# Reading a minibinder's interface with lumazine synthase

The starting design is a 69-residue helical minibinder whose extended N-terminal segment lies along a strand of its target, while its first and fourth helices rest against a target helix. The target is 6,7-dimethyl-8-ribityllumazine synthase from Planctomycetota.

Target sequence: MRQSKEEIISPVSAVGVRIGIVAADYHREIYQRLLDGAEAAFHKAGGLAADLRGATVDGIFDLPPVVAQMLRRSDIDAVVVIGCVVRGETRHDEFIVNSAFAQFTQLAVAHAKPVALAVLTVECLSQAKARSGGIKGDAGAFAMNAALRTHAQLVRLRQIENVEKKS

Starting design: QLFDFSKDPARQLFRIAALADAGSPESRAEARRSFRALLEDPEFRRAVAEGRLTEYQRSYYREMRREFQ

The two are predicted to dock like this:
Amino acid sequence: MRQSKEEIISPVSAVGVRIGIVAADYHREIYQRLLDGAEAAFHKAGGLAADLRGATVDGIFDLPPVVAQMLRRSDIDAVVVIGCVVRGETRHDEFIVNSAFAQFTQLAVAHAKPVALAVLTVECLSQAKARSGGIKGDAGAFAMNAALRTHAQLVRLRQIENVEKKS
Amino acid sequence: QLFDFSKDPARQLFRIAALADAGSPESRAEARRSFRALLEDPEFRRAVAEGRLTEYQRSYYREMRREFQ
Repeated sequence: MRQSKEEIISPVSAVGVRIGIVAADYHREIYQRLLDGAEAAFHKAGGLAADLRGATVDGIFDLPPVVAQMLRRSDIDAVVVIGCVVRGETRHDEFIVNSAFAQFTQLAVAHAKPVALAVLTVECLSQAKARSGGIKGDAGAFAMNAALRTHAQLVRLRQIENVEKKS
Repeated sequence: QLFDFSKDPARQLFRIAALADAGSPESRAEARRSFRALLEDPEFRRAVAEGRLTEYQRSYYREMRREFQ
């Protein structure tokens, strides 16, 4: 069942979709792998490089305000957030990640636009490599596809609402 | 820091690979033309010579060379 997920889910399309990508430039090899995976998935879905907007920040705590600014833009339909946290680098790694995730959820709801997360929390860098285009999959690609699918659902819901108001 | 995905020629490898995998003769022909044009881009040639392709980009570059050369 897991290996057939793509066969169950409708194809995703990036045609006409504008995506903001905000990446924490921390653990550079991992963030680069996540970014490349997300970018590859966008193009596989028919996306164009001109429809991607990128920004980097220094750390996880710097992500929410930049994500918020991206979401305010009328030329951004969804945001993909990239980062990597290795447990033990600070005493509050889990609190830091949970606080940022709560902010991203609030921002997505407030703007009615997807905020998809490719923010890995791992015990070591080999775990992060495995999940960023390794044997455990590609978290960057997964996040991009999730943003595209959620955006498509929001478009459908807005279309249904518009038809109902005219009736 | 802001960056523009369309200004780095090496990033074209992602689109070229997507077109090659799309399965239609039209997409494959476009992938081939785009890859040949990329090989002639001075900034791309410099990136390859200086070892600046990412792991993903190197993988796609080798695949596209095998496919279209």

The binder's Q1 and F3 form backbone hydrogen bonds with the target's T56 and G54, and its F5 sits between that strand and the helix. The binder's R11, F14, T54 and Y56 line the target helix, which runs roughly from Q32 to K44.

All structures and binding changes here come from computation, with nothing measured in the lab. Each step is compared with the working design, the best so far, and every mutation is in the binder.

## The edges of the interface

Q: Step 1 combines L2→Y, S6→A, D21→E and A22→R. L2 touches the target's A55 and S6 its A49, while D21 and A22 have no steady partner. How does the set fare?

A: It is a better predicted binder and becomes the working design. Y2 and A6 only graze the target. At the other edge, E21 just reaches the target's K44, R22 hydrogen-bonds to the backbone of its H43, and the binder's A18 now also rests on K44. Longer side chains may extend the interface here, but no single mutation can take the credit.

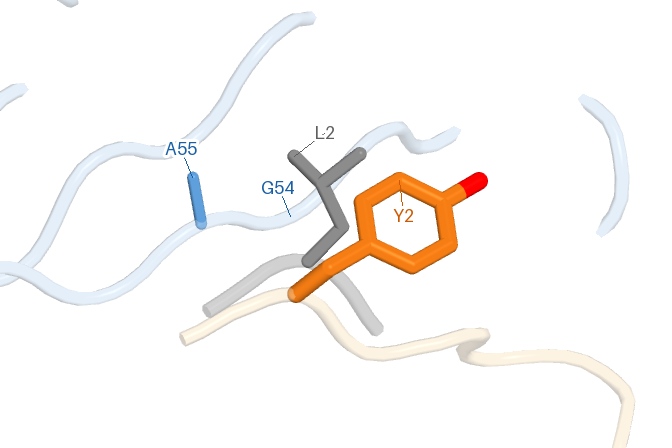
L2→Y beside the target's G54 and A55, with the old side chain in gray, the new one in orange and target residues in blue. In every panel, a dashed line is a polar contact in that particular model; some don't hold up in repeat predictions, and the text doesn't count them.

## The N-terminal segment and first helix

Q: F5 nestles among the target's I21, L35, E39, L52, R53 and G54. What does F5→L do in step 2?

A: Predicted affinity decreases sharply. Leucine keeps only L52, and although the binder's R11 finds new partners, its F14 and A18 lose contact with the target's H43 and K44, respectively. Leucine is hydrophobic too, but it probably lacks the ring's reach across this pocket.

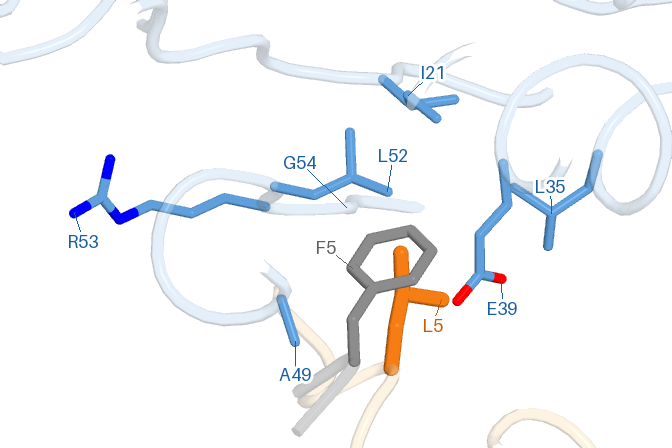
F5→L among target residues including I21, L35, E39 and L52.

Q: Step 3 adds a hydroxyl with F14→Y, on a ring that lies over the target's D36, E39, A40 and H43. What follows?

A: The variant underperforms in silico. Tyrosine keeps those neighbors and adds a hydrogen bond to D36, while the binder's A18 slips off the target's K44. The new bond may not repay the cost of stripping water from two polar groups.

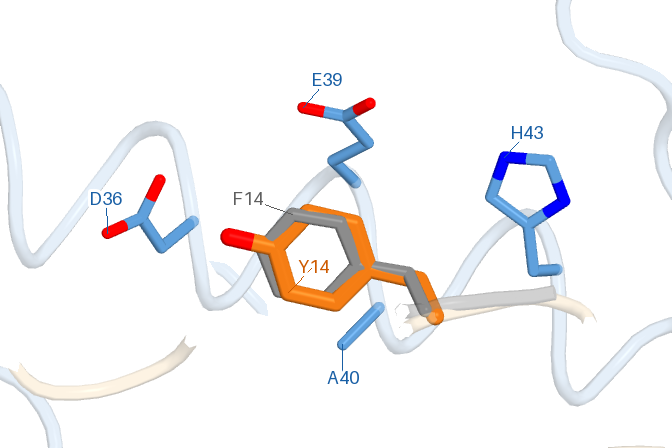
F14→Y with the target's D36, E39, A40 and H43.

Q: A18 sits against the target's H43 and K44. How does step 4, A18→Q, compare?

A: It comes out far behind in the prediction. The model cannot place the binder reliably, so there are no new contacts to read. Plausibly the helices approach too closely here for a longer side chain.

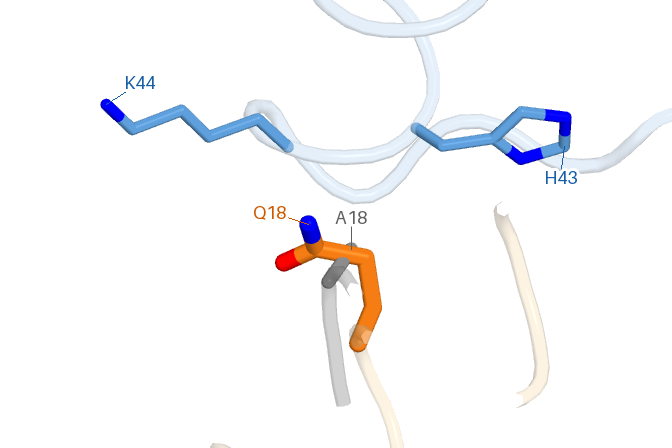
A18→Q next to the target's H43 and K44.

Q: Step 5 is F3→E. F3 lies over the target's G54, A55 and T56, with a backbone hydrogen bond to G54. What does a charge do here?

A: It is predicted to be strongly deleterious. The backbone bond survives, but glutamate packs only against G54, and the binder's Y2 gains a contact with the target's R53. Strand pairing alone seems insufficient without a nonpolar side chain covering it.

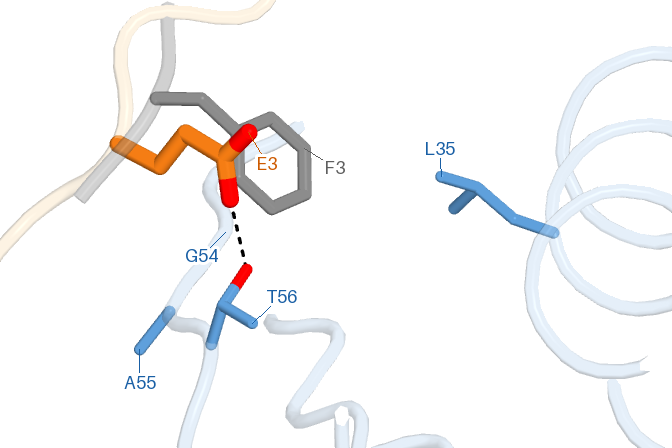
F3→E near the target's L35, G54, A55 and T56.

## Across the strand and helix

Q: Step 6 brings F3→H, F5→D, A18→F and Y60→S. F3 covers the target strand, F5 fills the pocket, A18 meets the target's H43 and K44, and Y60 touches its A40. What is the result?

A: This is a much poorer predicted binder, with no trustworthy placement. A charge in the hydrophobic pocket and bulk at position 18 are both reasonable suspects, though their effects cannot be separated.

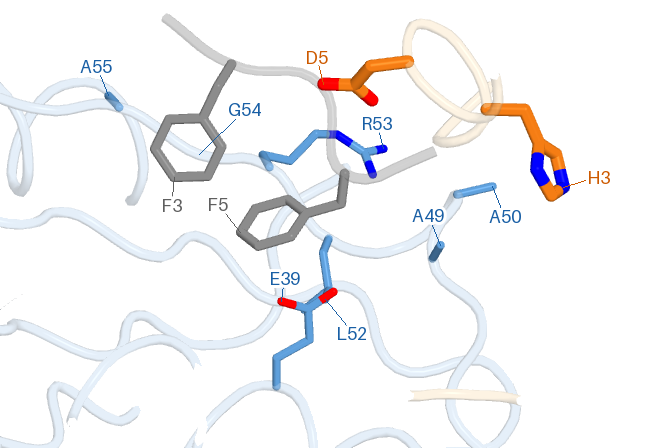
F5→D and F3→H, laid onto the earlier design's pose, near target residues including E39, L52, G54 and A55.

Q: Step 7 makes F3→I, F14→T, Y56→M and M64→F. F3 lies on the target strand and F14 on the helix, while M64 has no steady partner. Y56 touches the target's D36, G37 and G133 and hydrogen-bonds to its D138. Where does this land?

A: The set is predicted to be about neutral and is not kept. I3 retains the strand contacts and adds the target's L35. T14 loses the target's D36, M56 touches only D36, and F64 remains away from the interface. Gains and losses could be cancelling.

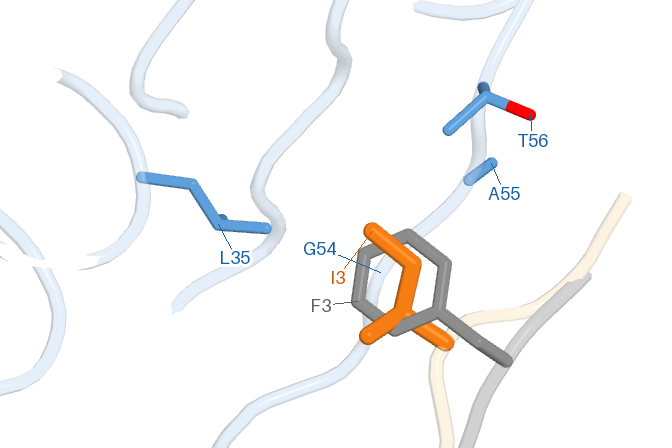
F3→I with the target's L35, G54, A55 and T56.

Q: In step 8, R11→K, F14→W, T54→V and Y56→F each keep some character of the original. R11 forms a salt bridge with the target's E39, and F14 covers its D36, E39, A40 and H43. T54 touches its Q32 and hydrogen-bonds to D36, and Y56 hydrogen-bonds to D138. How do they do together?

A: Predicted affinity falls steeply, and no dependable complex emerges. Valine lacks threonine's hydroxyl, lysine is shorter than arginine, and tryptophan may crowd the helix. Which change matters remains unknown.

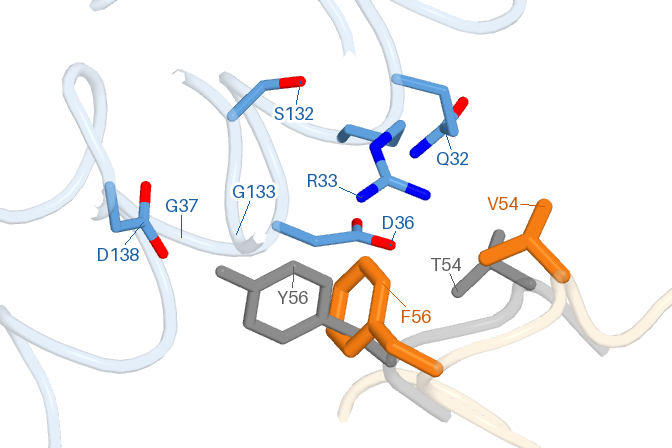
Y56→F and T54→V, laid onto the earlier design's pose, near target residues including Q32, D36 and D138.

Q: What about F14→S alone in step 9, taking the ring off the target's D36, E39, A40 and H43?

A: The design comes out behind in the prediction. Serine touches only E39, and other contacts shift, including a new salt bridge from the binder's R11 to the target's D36. Taken with the tyrosine result, this suggests the site prefers broad coverage without a hydroxyl.

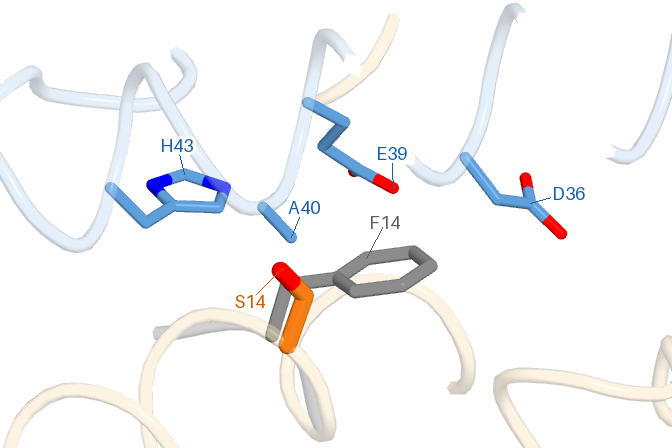
F14→S with the target's D36, E39, A40 and H43.

Q: Step 10 applies R11→G, F14→L, R15→D and E21→K. R11 pairs with the target's E39, F14 and R15 both touch its H43, and E21 brushes its K44. How does the reworked helix perform?

A: It underperforms badly in silico, and its position on the target is uncertain. Glycine cannot form the salt bridge and tends to destabilize helices, while K21 would put a positive charge near the target's K44. Any of the mutations could contribute.

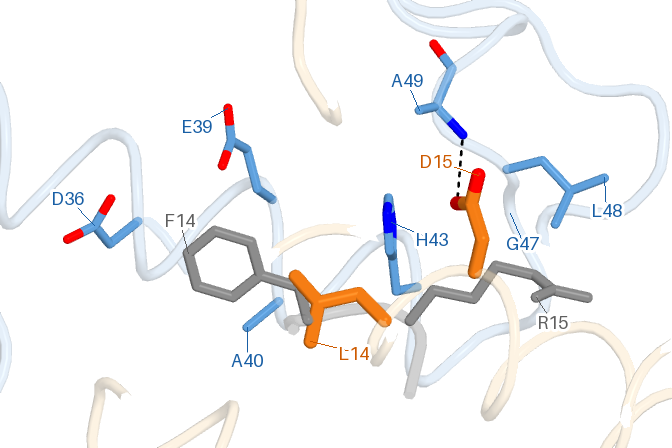
F14→L and R15→D, laid onto the earlier design's pose, near target residues including D36, E39, A40 and H43.

Q: Step 11 joins F3→M, F14→S, R15→V and Y60→M. The old residues touch, in order, the target's strand, its D36-to-H43 face, its H43 and its A40. What happens?

A: The combination is predicted to be highly deleterious. M3 and V15 preserve their predecessors' contacts, but S14 hardly meets the helix and M60 has no steady partner. The binder's F5 also loses the target's I21 and G54. F14→S is unfavorable alone and probably accounts for part of the drop.

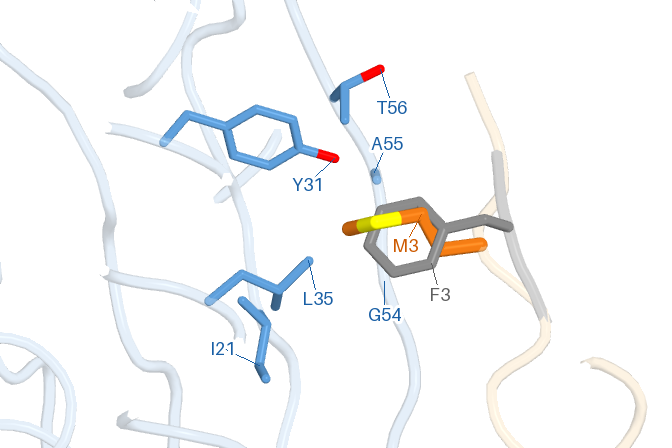
F3→M near target residues including L35, G54, A55 and T56.

## The fourth helix and its neighbors

Q: Step 12 tests Y56→M by itself. The tyrosine touches the target's D36, G37 and G133 and hydrogen-bonds to its D138. Which way does it go?

A: Methionine outperforms tyrosine in silico, and this becomes the working design. M56 packs only against D36, and the binder's Y60 leaves the target's A40. The contacts do not explain the gain, though a flexible side chain may let the helices settle more comfortably.

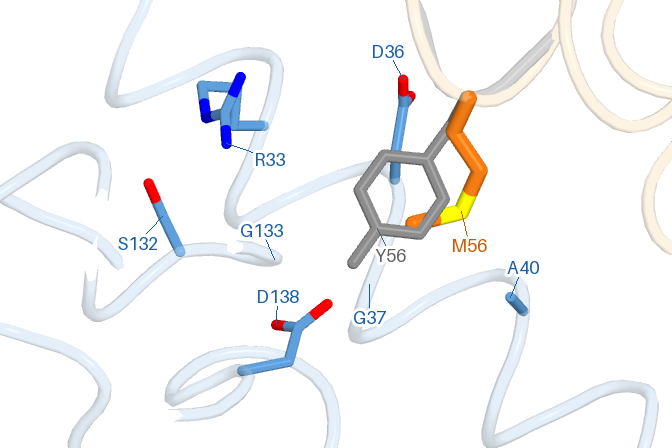
Y56→M among target residues including D36, G37, G133 and D138.

Q: The binder's E55 forms a salt bridge with the target's R33. What does removing its charge with E55→Q do in step 13?

A: Predicted affinity is essentially unchanged, and E55 stays. Glutamine hydrogen-bonds to the same arginine, so a neutral polar partner appears to serve about as well.

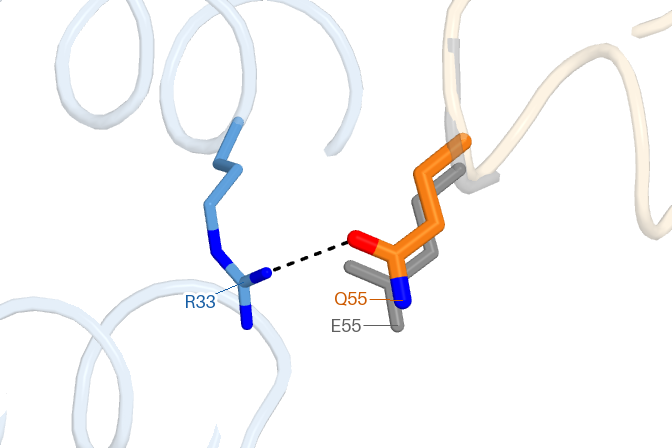
E55→Q beside the target's R33.

Q: Step 14 returns to F14→Y, now with M56 in place. F14 still covers the target's D36, E39, A40 and H43. What is the answer in this setting?

A: Tyrosine again gives a poorer predicted binder. It keeps the packing and hydrogen-bonds to D36 as before, but this time nothing is lost elsewhere. That points toward the hydroxyl itself as the likely cost.

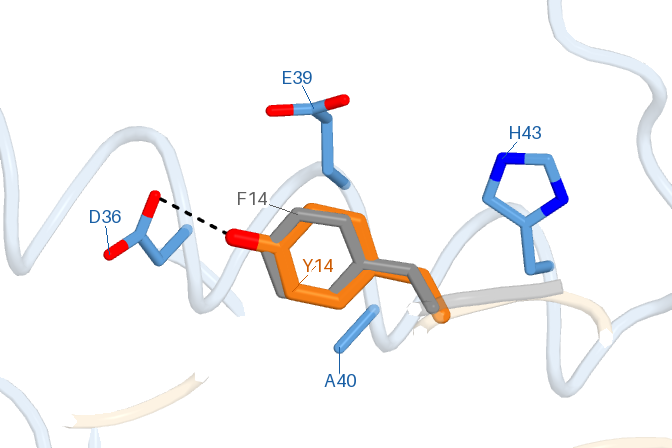
F14→Y over the target's D36, E39, A40 and H43.

Q: The binder's M56 rests on the target's D36. How does M56→I fare in step 15?

A: It falls far behind in the prediction. Isoleucine touches the target's R33 as well as D36, but the binder's A18, R22 and T54 lose contacts, and its E55 moves near the target's like-charged E29. Branching close to the backbone may nudge the whole binder out of position.

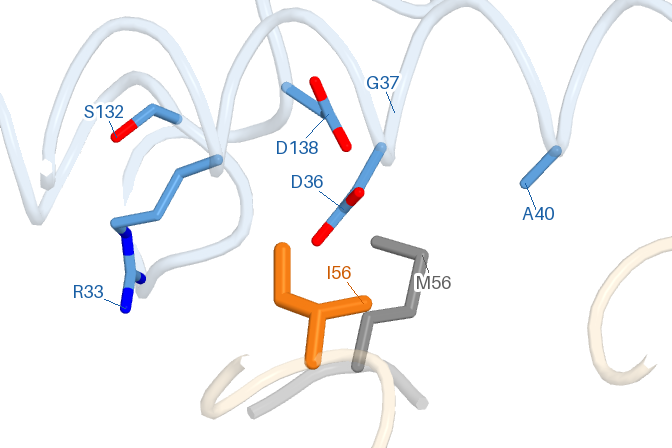
M56→I near target residues including R33, D36 and G37.

## The target strand

Q: Step 16 makes F3→I alone. In the working design, F3 packs against the target's G54 and T56 and shares a backbone hydrogen bond with G54. What changes?

A: Predicted affinity increases, and the mutation is kept. I3 holds those contacts and adds the target's A55, although the binder's Q1 gives up one hydrogen bond to the target's T56. Isoleucine is nonpolar and favors extended backbones, which probably suits strand pairing. Since F3→I and Y56→M each help separately, F14→T or M64→F may have masked them in step 7.

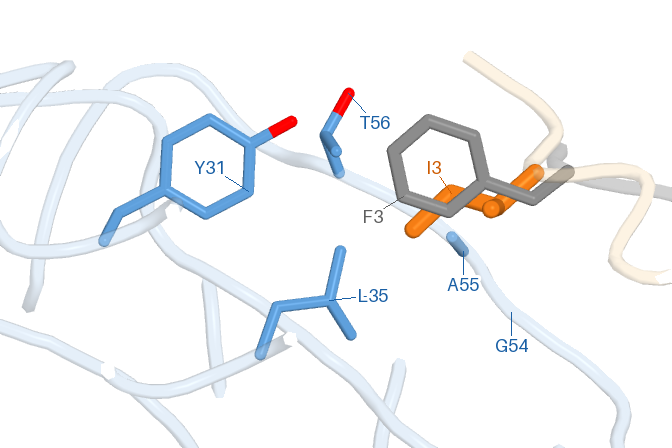
F3→I with target residues including L35, G54, A55 and T56.

## What the target asks of a binder

The best design overall carries L2→Y, F3→I, S6→A, D21→E, A22→R and Y56→M. It is a far better predicted binder than the start, with a confidently modelled interface.

Final design: QYIDFAKDPARQLFRIAALAERGSPESRAEARRSFRALLEDPEFRRAVAEGRLTEMQRSYYREMRREFQ

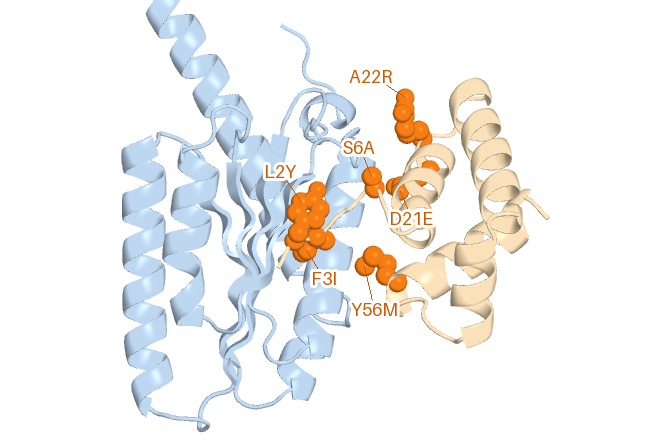
The final complex, with the target in pale blue, the binder in pale orange and side chains that differ from the start as orange spheres.

Along the target's G54 to T56, the predictions favor backbone pairing covered by a nonpolar side chain at binder position 3, with isoleucine preferred. They favor phenylalanine at position 5, in the pocket lined by the target's I21, L35 and L52.

Against the target helix, they favor phenylalanine at binder position 14, a small alanine at 18 and flexible methionine at 56. Polar contacts surround these in the final model: the binder's R11 with the target's E39, E21 with K44, T54 with D36, and E55 with R33. Of these, only position 55 is tested alone, and glutamine does about as well there.

The predictions argue against glutamate at binder position 3, leucine at 5, tyrosine or serine at 14, glutamine at 18 and isoleucine at 56. They also caution against chasing hydrogen bonds: tyrosine at 14 adds one and fares worse, while methionine at 56 gives one up and fares better.